The starting design is an antibody Fv modelled against the bacterial control protein C.MunI.

Target: MNDIKIRFGNKLKKLRKEKTDLSQESFAAQIDLDRTYYSSIENGKRNVSLVNLEKISAGLGITLSELFSDIEKE

Starting Fv: VH: QVQLQESGPGLVAPSQSLSITCTVSGFSLTSYNVNWVRQPPGKGLEWLGMILSNGVTSYNSALKSRLSISKDNSKSQVFLKMNSLHTDDTARYYCARSLYLSLYYWGQGTTLTVSS VL: DIVLTQSPASLSASVGETVTITCRASGNVKIALAWYQQKQGKSPQLLVYYAYRLADGVPSRFSGSGSGTQYSLKINSLQPDDFGSYYCQHYLYLRATFGGGTKLEIK

Predicted starting complex, target first:
């Protein structure tokens, strides 16, 4: 089972592509996150804050519950 | 402190083009997004479009063929251009910086009158 | 594009009353909904973002609520300074739309 940061990063990349069709750079810009910071989350390299998780879920148009769904099944 | 200020021609003839400048201070255009909104006299707010920190633009679909938004990061300026003006384009034009998927900081607006 | 329908279009109320303004969306907007106040001759000011979060400096007598396609702004114990126009707004996937507005007048 991969590290939680890696599992979350993979799911986030999938959700961004499926929900928004935006690049990492444009999605990060929309939700007021630094591009490098956002990229590090998707790559499993950053322990993301609760405040930034809220920004991410808002930008995806989903709830925090949906954002984390099935993460423990991996 | 975050500030935005619009400046434009005030009065323009029909069929001409509009150019309005939004001058910003207290933040970098490479870090934040700027939106354009207009309000005809006595009417509601209408979103026109935006330019992201990375330069990507998005427009109101009904006006897309006539609108262009650009910026000069080094001058802290955002530009709104609109072609083929009608009298219905008479409005107060605002620029605003977004935050939290909302328009958090607004300029004072500038009035455009389209009249012969 | 999402269409936002506000009701009522206008509302008269007295100081001290509680009022509710509604915003119906043509599709699910989740929490990507904001509320603005605009006083006569002034720029709009953000009241609520993410459907329920108060912007800095906004009094707690304002509150936002709702989910899916139905959203409300509630103003408890109206003050003289609260009279003006109110707009809801949806902003997602690089697109934004305003509701038609609600004019709140003193009775």
């Amino acid at each position: 089972m991969n590290d939680i940061k890696i599992r979350f990063g993979n799911k986030l990349k999938k959700l961004r592509k499926e929900k928004t069709d935006l690049s990492q750079e444009s999605f990060a810009a929309q939700i007021d996150l630094d591009r490098t910071y956002y990229s590090s989350i998707e790559n499993g390299k950053r322990n993301v804050s609760l405040v930034n998780l809220e920004k991410i879920s808002a930008g995806l148009g989903i709830t925090l519950s949906e954002l984390f769904s099935d993460i423990e099944k991996e | 402190q975050v500030q935005l200020q619009e400046s434009g021609p005030g009065l323009v003839a029909p069929s001409q083009s509009l150019s309005i400048t939004c001058t910003v201070s207290g933040f970098s255009l490479t870090s934040y997004n700027v939106n354009w909104v207009r309000q005809p006299p006595g009417k509601g707010l209408e979103w026109l479009g935006m330019i992201l920190s990375n330069g990507v633009t998005s427009y109101n679909s009904a006006l897309k063929s006539r609108l262009s938004i650009s910026k000069d990061n080094s001058k802290s300026q955002v530009f709104l251009k609109m072609n083929s003006l009608h009298t219905d384009d008479t409005a107060r034009y605002y620029c605003a910086r977004s935050l939290y998927l909302s328009l958090y900081y607004w300029g004072q607006g500038t009035t455009l009158t389209v009249s012969s | 594009d999402i269409v936002l329908t506000q009701s009522p279009a206008s509302l008269s109320a007295s100081v001290g009353e509680t009022v509710t303004i509604t915003c119906r969306a043509s599709g699910n907007v989740k929490i990507a909904l904001a509320w603005y106040q605009q006083k006569q001759g002034k720029s709009p000011q953000l009241l609520v973002y993410y459907a329920y979060r108060l912007a800095d400096g906004v009094p707690s007598r304002f509150s936002g609520s709702g989910s899916g396609t139905q959203y409300s702004l509630k103003i408890n114990s109206l003050q003289p300074d609260d009279f003006g126009s109110y707009y809801c707004q949806h902003y997602l996937y690089l697109r934004a739309t305003f509701g038609g507005g609600t004019k709140l007048e003193i009775k």

Residues are numbered sequentially along each chain. VH sits against the target helix carrying E25, S26 and A29, with CDR-H3 reaching target Q30, D32 and A58. VL covers the helix running from target E54 to G59, forms salt bridges with E54 and E66, and lays CDR-L3 against T20, L22 and Q30. All structures and binding effects here are computed, not measured.

## Round 1

VL Y50I+Y93R is predicted to bind more weakly. In the parent sequence, Y50 (CDR-L2) rests against target E54 and A58, while Y93 (CDR-L3) contacts target T20 and hydrogen-bonds to Q30 and L60. With both rings gone, the complex cannot be modelled reliably, so neither mutation can be singled out.

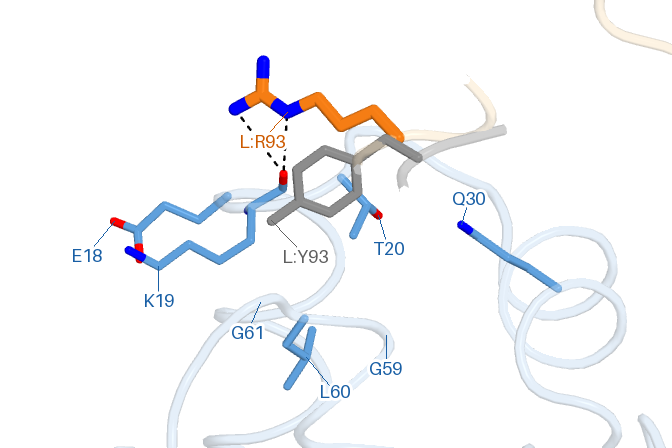
VL Y93R near target T20, Q30 and L60, with the old side chain gray, the new one orange and target residues blue. In every panel, a dashed line is a polar contact in that particular model; the text follows the consensus of the predictions, so the two can differ.

## Round 2

VH Y100N + VL Y93P is favored by the calculation and becomes the parent sequence. In CDR-H3, Y100 only grazes target D32 and K55, whereas N100 hydrogen-bonds to D32 through its backbone. P93 keeps the contact with target T20 but gives up the tyrosine's hydrogen bonds, and VL L94 loses its packing against target Q30. The new bond or a proline-stiffened loop may outweigh these losses.

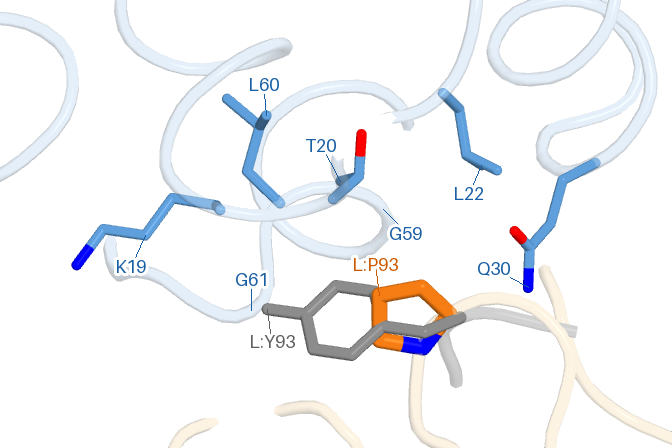
VL Y93P beside target T20, Q30 and L60.

## Round 3

VH L99I+N100S is computed to be unfavorable. CDR-H3 position 99 still just brushes target D32, and serine keeps the backbone bond to it, so the contacts offer no explanation.

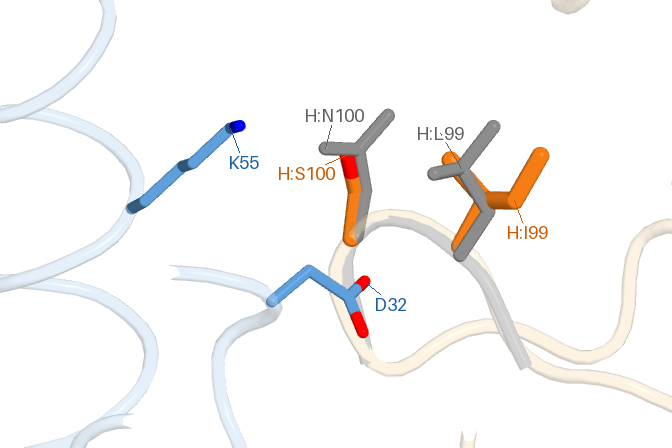
VH L99I+N100S with target D32 and K55.

## Round 4

VL L94K is predicted to destabilize the complex. The lysine still lies against target L22, but the backbone hydrogen bond to target Q30 shifts along CDR-L3 from position 94 to L92. A charged side chain is probably a poorer partner for the hydrophobic L22.

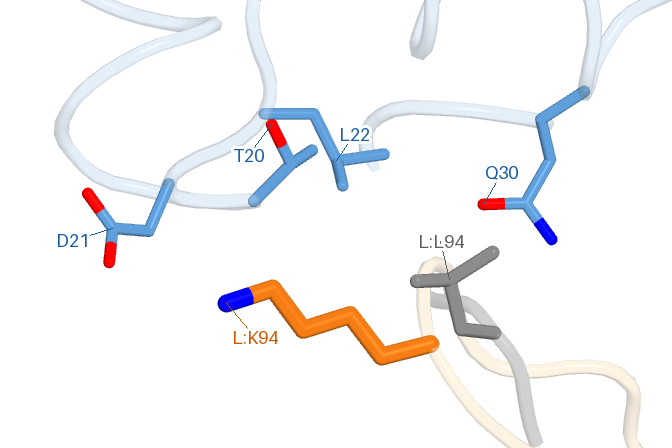
VL L94K near target L22 and Q30.

## Round 5

With VH N100L + VL Y91N, predicted binding is weaker. Leucine preserves the backbone bond to target D32, while shortening Y91 in CDR-L3 removes a glancing contact with target Q30. Either the lost ring or a nonpolar side chain near the aspartate could be responsible.

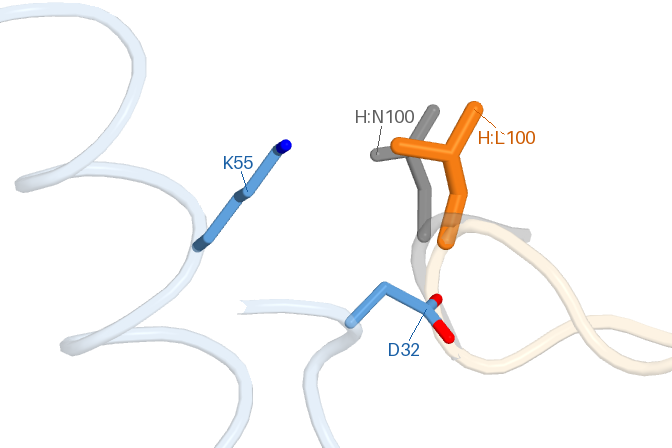
VH N100L with target D32 and K55.

## Round 6

VH V56G is predicted to bind far more weakly. The valine, in CDR-H2, makes only marginal contact with target S26, yet the glycine variant has no dependable binding orientation. The valine may support the loop that presents VH L52 and N54.

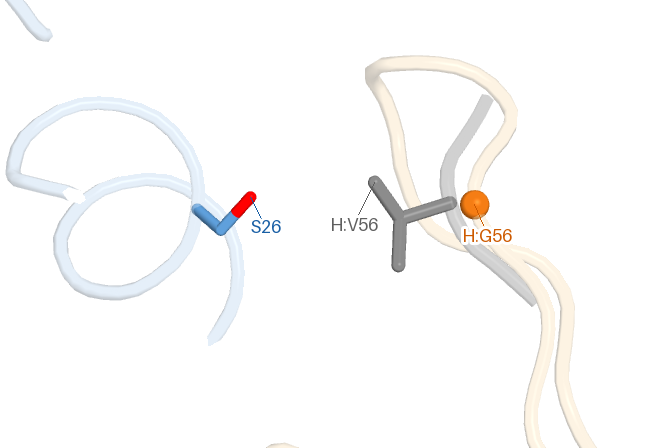
VH V56G near target S26, with the variant laid onto the earlier design's pose.

## Round 7

VH L99H+N100S is disfavored by the calculation. Histidine skims target D32 as leucine does, and the backbone bond from position 100 survives. N100S is shared with round 3, which makes it a suspect, but it is never tested alone.

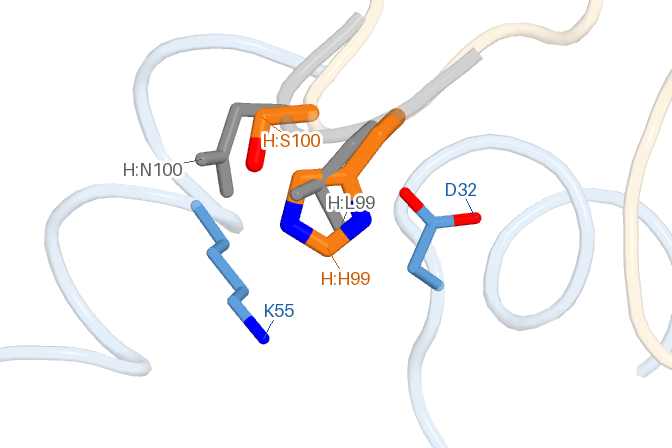
VH L99H+N100S with target D32 and K55.

## Round 8

VL Y91W+L92M leaves predicted binding about the same, and the parent sequence stays. Tryptophan loses the tyrosine's faint contact with target Q30, while methionine grazes Q30 as leucine does. CDR-L3 apparently tolerates this conservative pair of aromatic and aliphatic swaps.

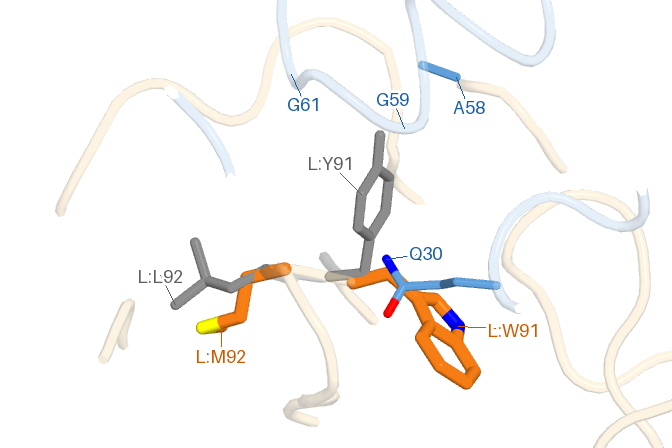
VL Y91W+L92M near target Q30 and G59.

## Round 9

For VH Y32L + VL L92F, predicted binding is weaker. The CDR-H1 tyrosine's light touch on target D32 disappears, and F92 remains at the fringe of target Q30. Such small changes explain little, though removing one ring and adding another might disturb the loops themselves.

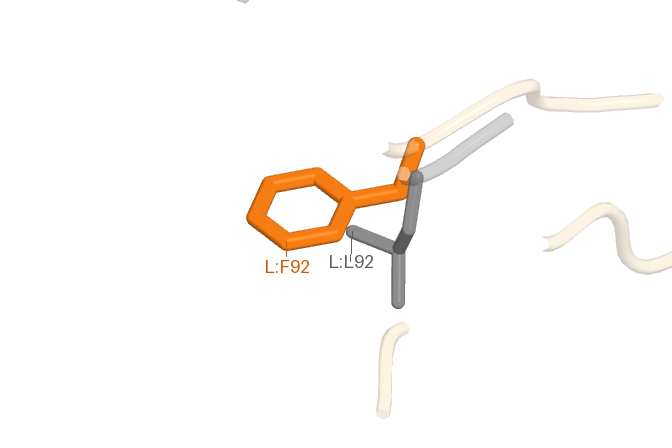
VL L92F, with no target residue close enough to be drawn.

## Round 10

VH S58G is predicted to stabilize the complex and is carried forward. Neither residue at this CDR-H2 position makes lasting contact with the target, but VL P93 now also rests against target L22. The effect is presumably indirect, perhaps from extra room or flexibility that lets neighboring loops settle.

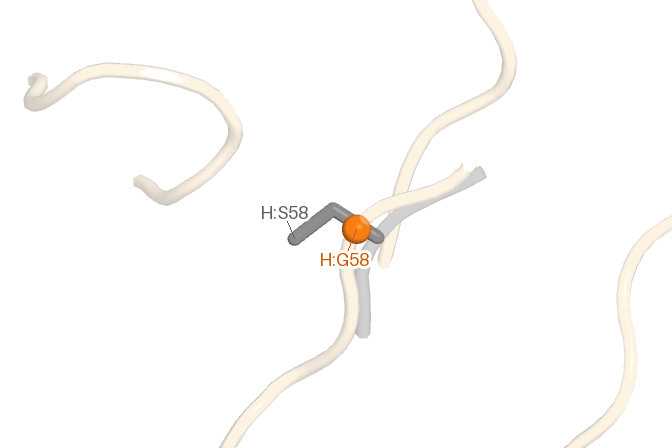
VH S58G, with no target residue close enough to be drawn.

## Round 11

VH V56T + VL L94N is computed to be strongly unfavorable, and no reliable complex emerges. Polar side chains replace both the valine beside target S26 and the leucine against target L22. Together with rounds 4 and 6, this suggests a need for hydrophobic residues here, although the pair's effects cannot be separated.

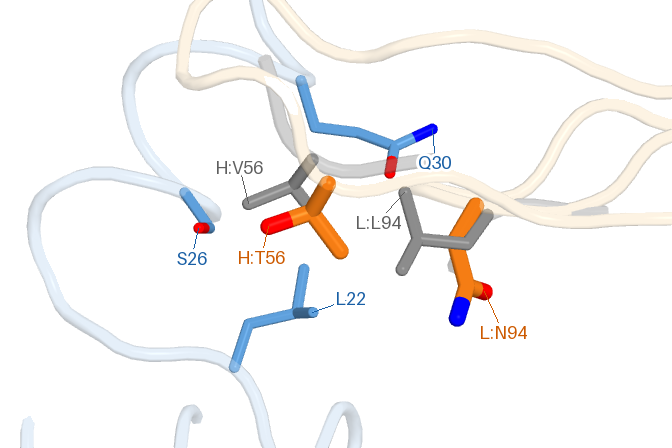
VH V56T + VL L94N near target L22, S26 and Q30, with the variant laid onto the earlier design's pose.

## Round 12

VL Y50F is predicted to bind more weakly. Phenylalanine covers target E54 and A58 just as tyrosine does, so the contacts do not reveal the cause. Only the hydroxyl is missing, and it may suit the charged surroundings of E54 better than a bare ring.

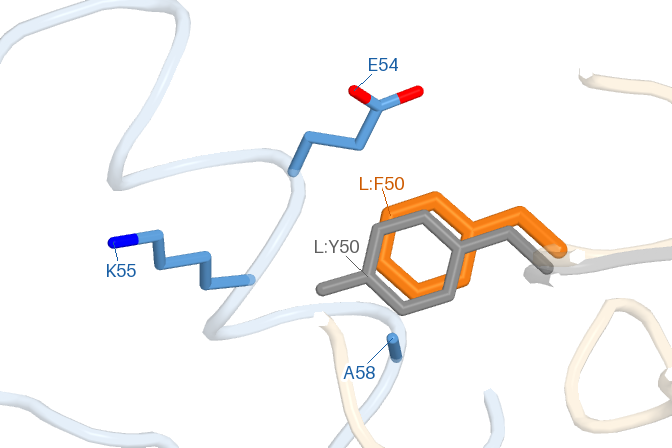
VL Y50F against target E54, K55 and A58.

## Round 13

VH N54D+N100E is disfavored by the calculation. In CDR-H2, D54 keeps the hydrogen bond to target S26 but brings a negative charge close to target E25. E100 retains its backbone bond and adds a salt bridge to target K55. Packing also shifts, with VH L52 leaving target A29 and VH L101 leaving target Q30. Repulsion and this rearrangement plausibly outweigh the new bridge.

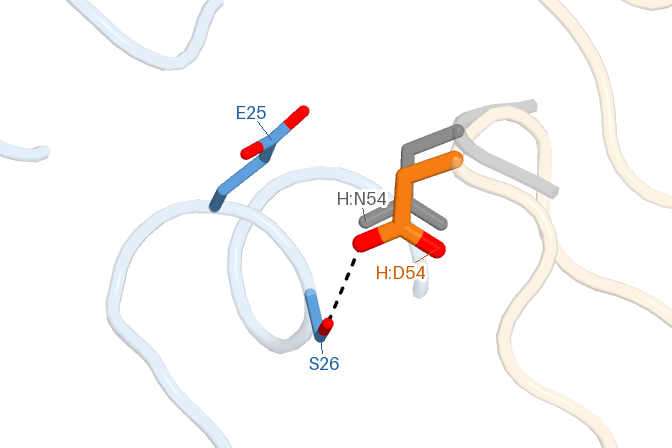
VH N54D beside target E25 and S26.

## Round 14

VH N54Q + VL R53T is predicted to destabilize the complex. Glutamine reproduces the asparagine's contacts with target E25 and S26, but the short threonine in CDR-L2 loses the salt bridge to target E54. That is the likelier cost, even though VH L99 closes in on target D32.

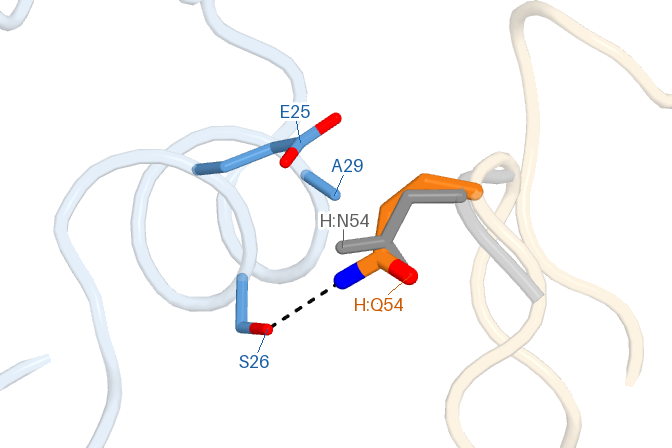
VH N54Q near target E25, S26 and A29.

## Round 15

VH S53R is predicted to bind more tightly and joins the parent sequence. The CDR-H2 serine scarcely reaches target A29, whereas arginine lies against it and hydrogen-bonds to the backbone of target L33, in the loop beyond the helix. Its length and positive charge seem well matched to this acidic neighborhood.

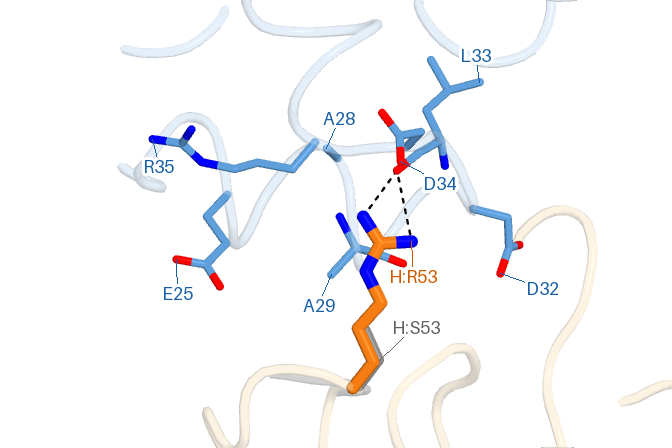
VH S53R with target E25, A29 and L33.

## Round 16

VL R53K+A96Y is computed to be favorable, and both mutations are kept. Lysine preserves the salt bridge to target E54. In CDR-L3, tyrosine just reaches target Q30, which alanine does not, and VH L99 sits more closely against target D32. The ring may fill space between the loops, but neither mutation is tested alone.

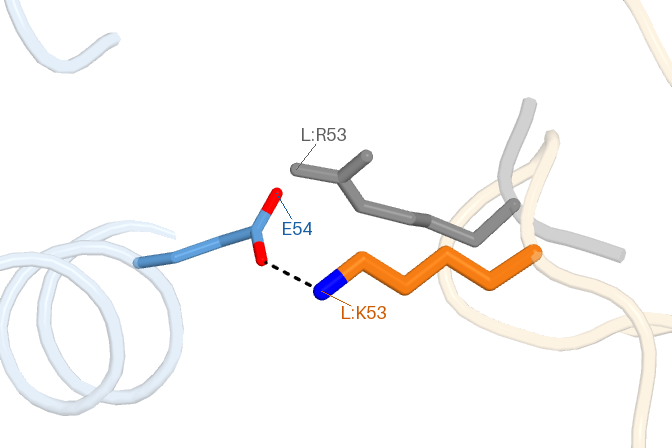
VL R53K facing target E54.

## The final design

The best design carries VH S53R+S58G+Y100N and VL R53K+Y93P+A96Y. Its predicted binding is far stronger than at the start, and its interface is modelled with confidence. In this complex VH R53 also forms a salt bridge with target E25, VL Y52 hydrogen-bonds to target E54, and VL Y91 hydrogen-bonds to the backbone of target G59.

Final Fv: VH: QVQLQESGPGLVAPSQSLSITCTVSGFSLTSYNVNWVRQPPGKGLEWLGMILRNGVTGYNSALKSRLSISKDNSKSQVFLKMNSLHTDDTARYYCARSLNLSLYYWGQGTTLTVSS VL: DIVLTQSPASLSASVGETVTITCRASGNVKIALAWYQQKQGKSPQLLVYYAYKLADGVPSRFSGSGSGTQYSLKINSLQPDDFGSYYCQHYLPLRYTFGGGTKLEIK

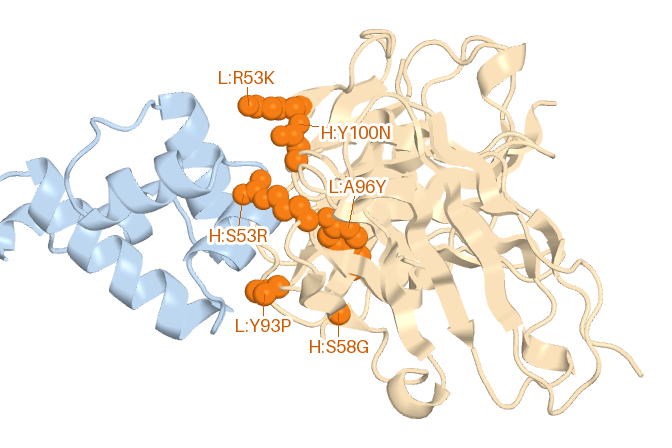
The final complex, with the target pale blue, the binder pale orange and side chains that differ from the start as orange spheres.

The predictions favor positive charges facing the target's glutamates: VH R53 at E25, lysine or arginine at VL 53 for E54, and VL K30, never varied, at E66. Between them, the favored designs cover target A29, Q30 and A58 with VH L52, VH L101, VL I31 and VL Y50, and place VL P93 and L94 against target T20 and L22. They use asparagines at VH 33, 54 and 100 to hydrogen-bond with target A29, S26 and D32, the last through the binder's backbone. Behind the contacts, the calculation prefers valine at VH 56 and glycine at VH 58.

It disfavors removing the hydroxyl of VL Y50, putting lysine against target L22 and, most sharply, reducing VH V56 to glycine. On the less certain evidence of paired mutations, it also argues against an acid beside target E25 and against giving up the positive charge at target E54.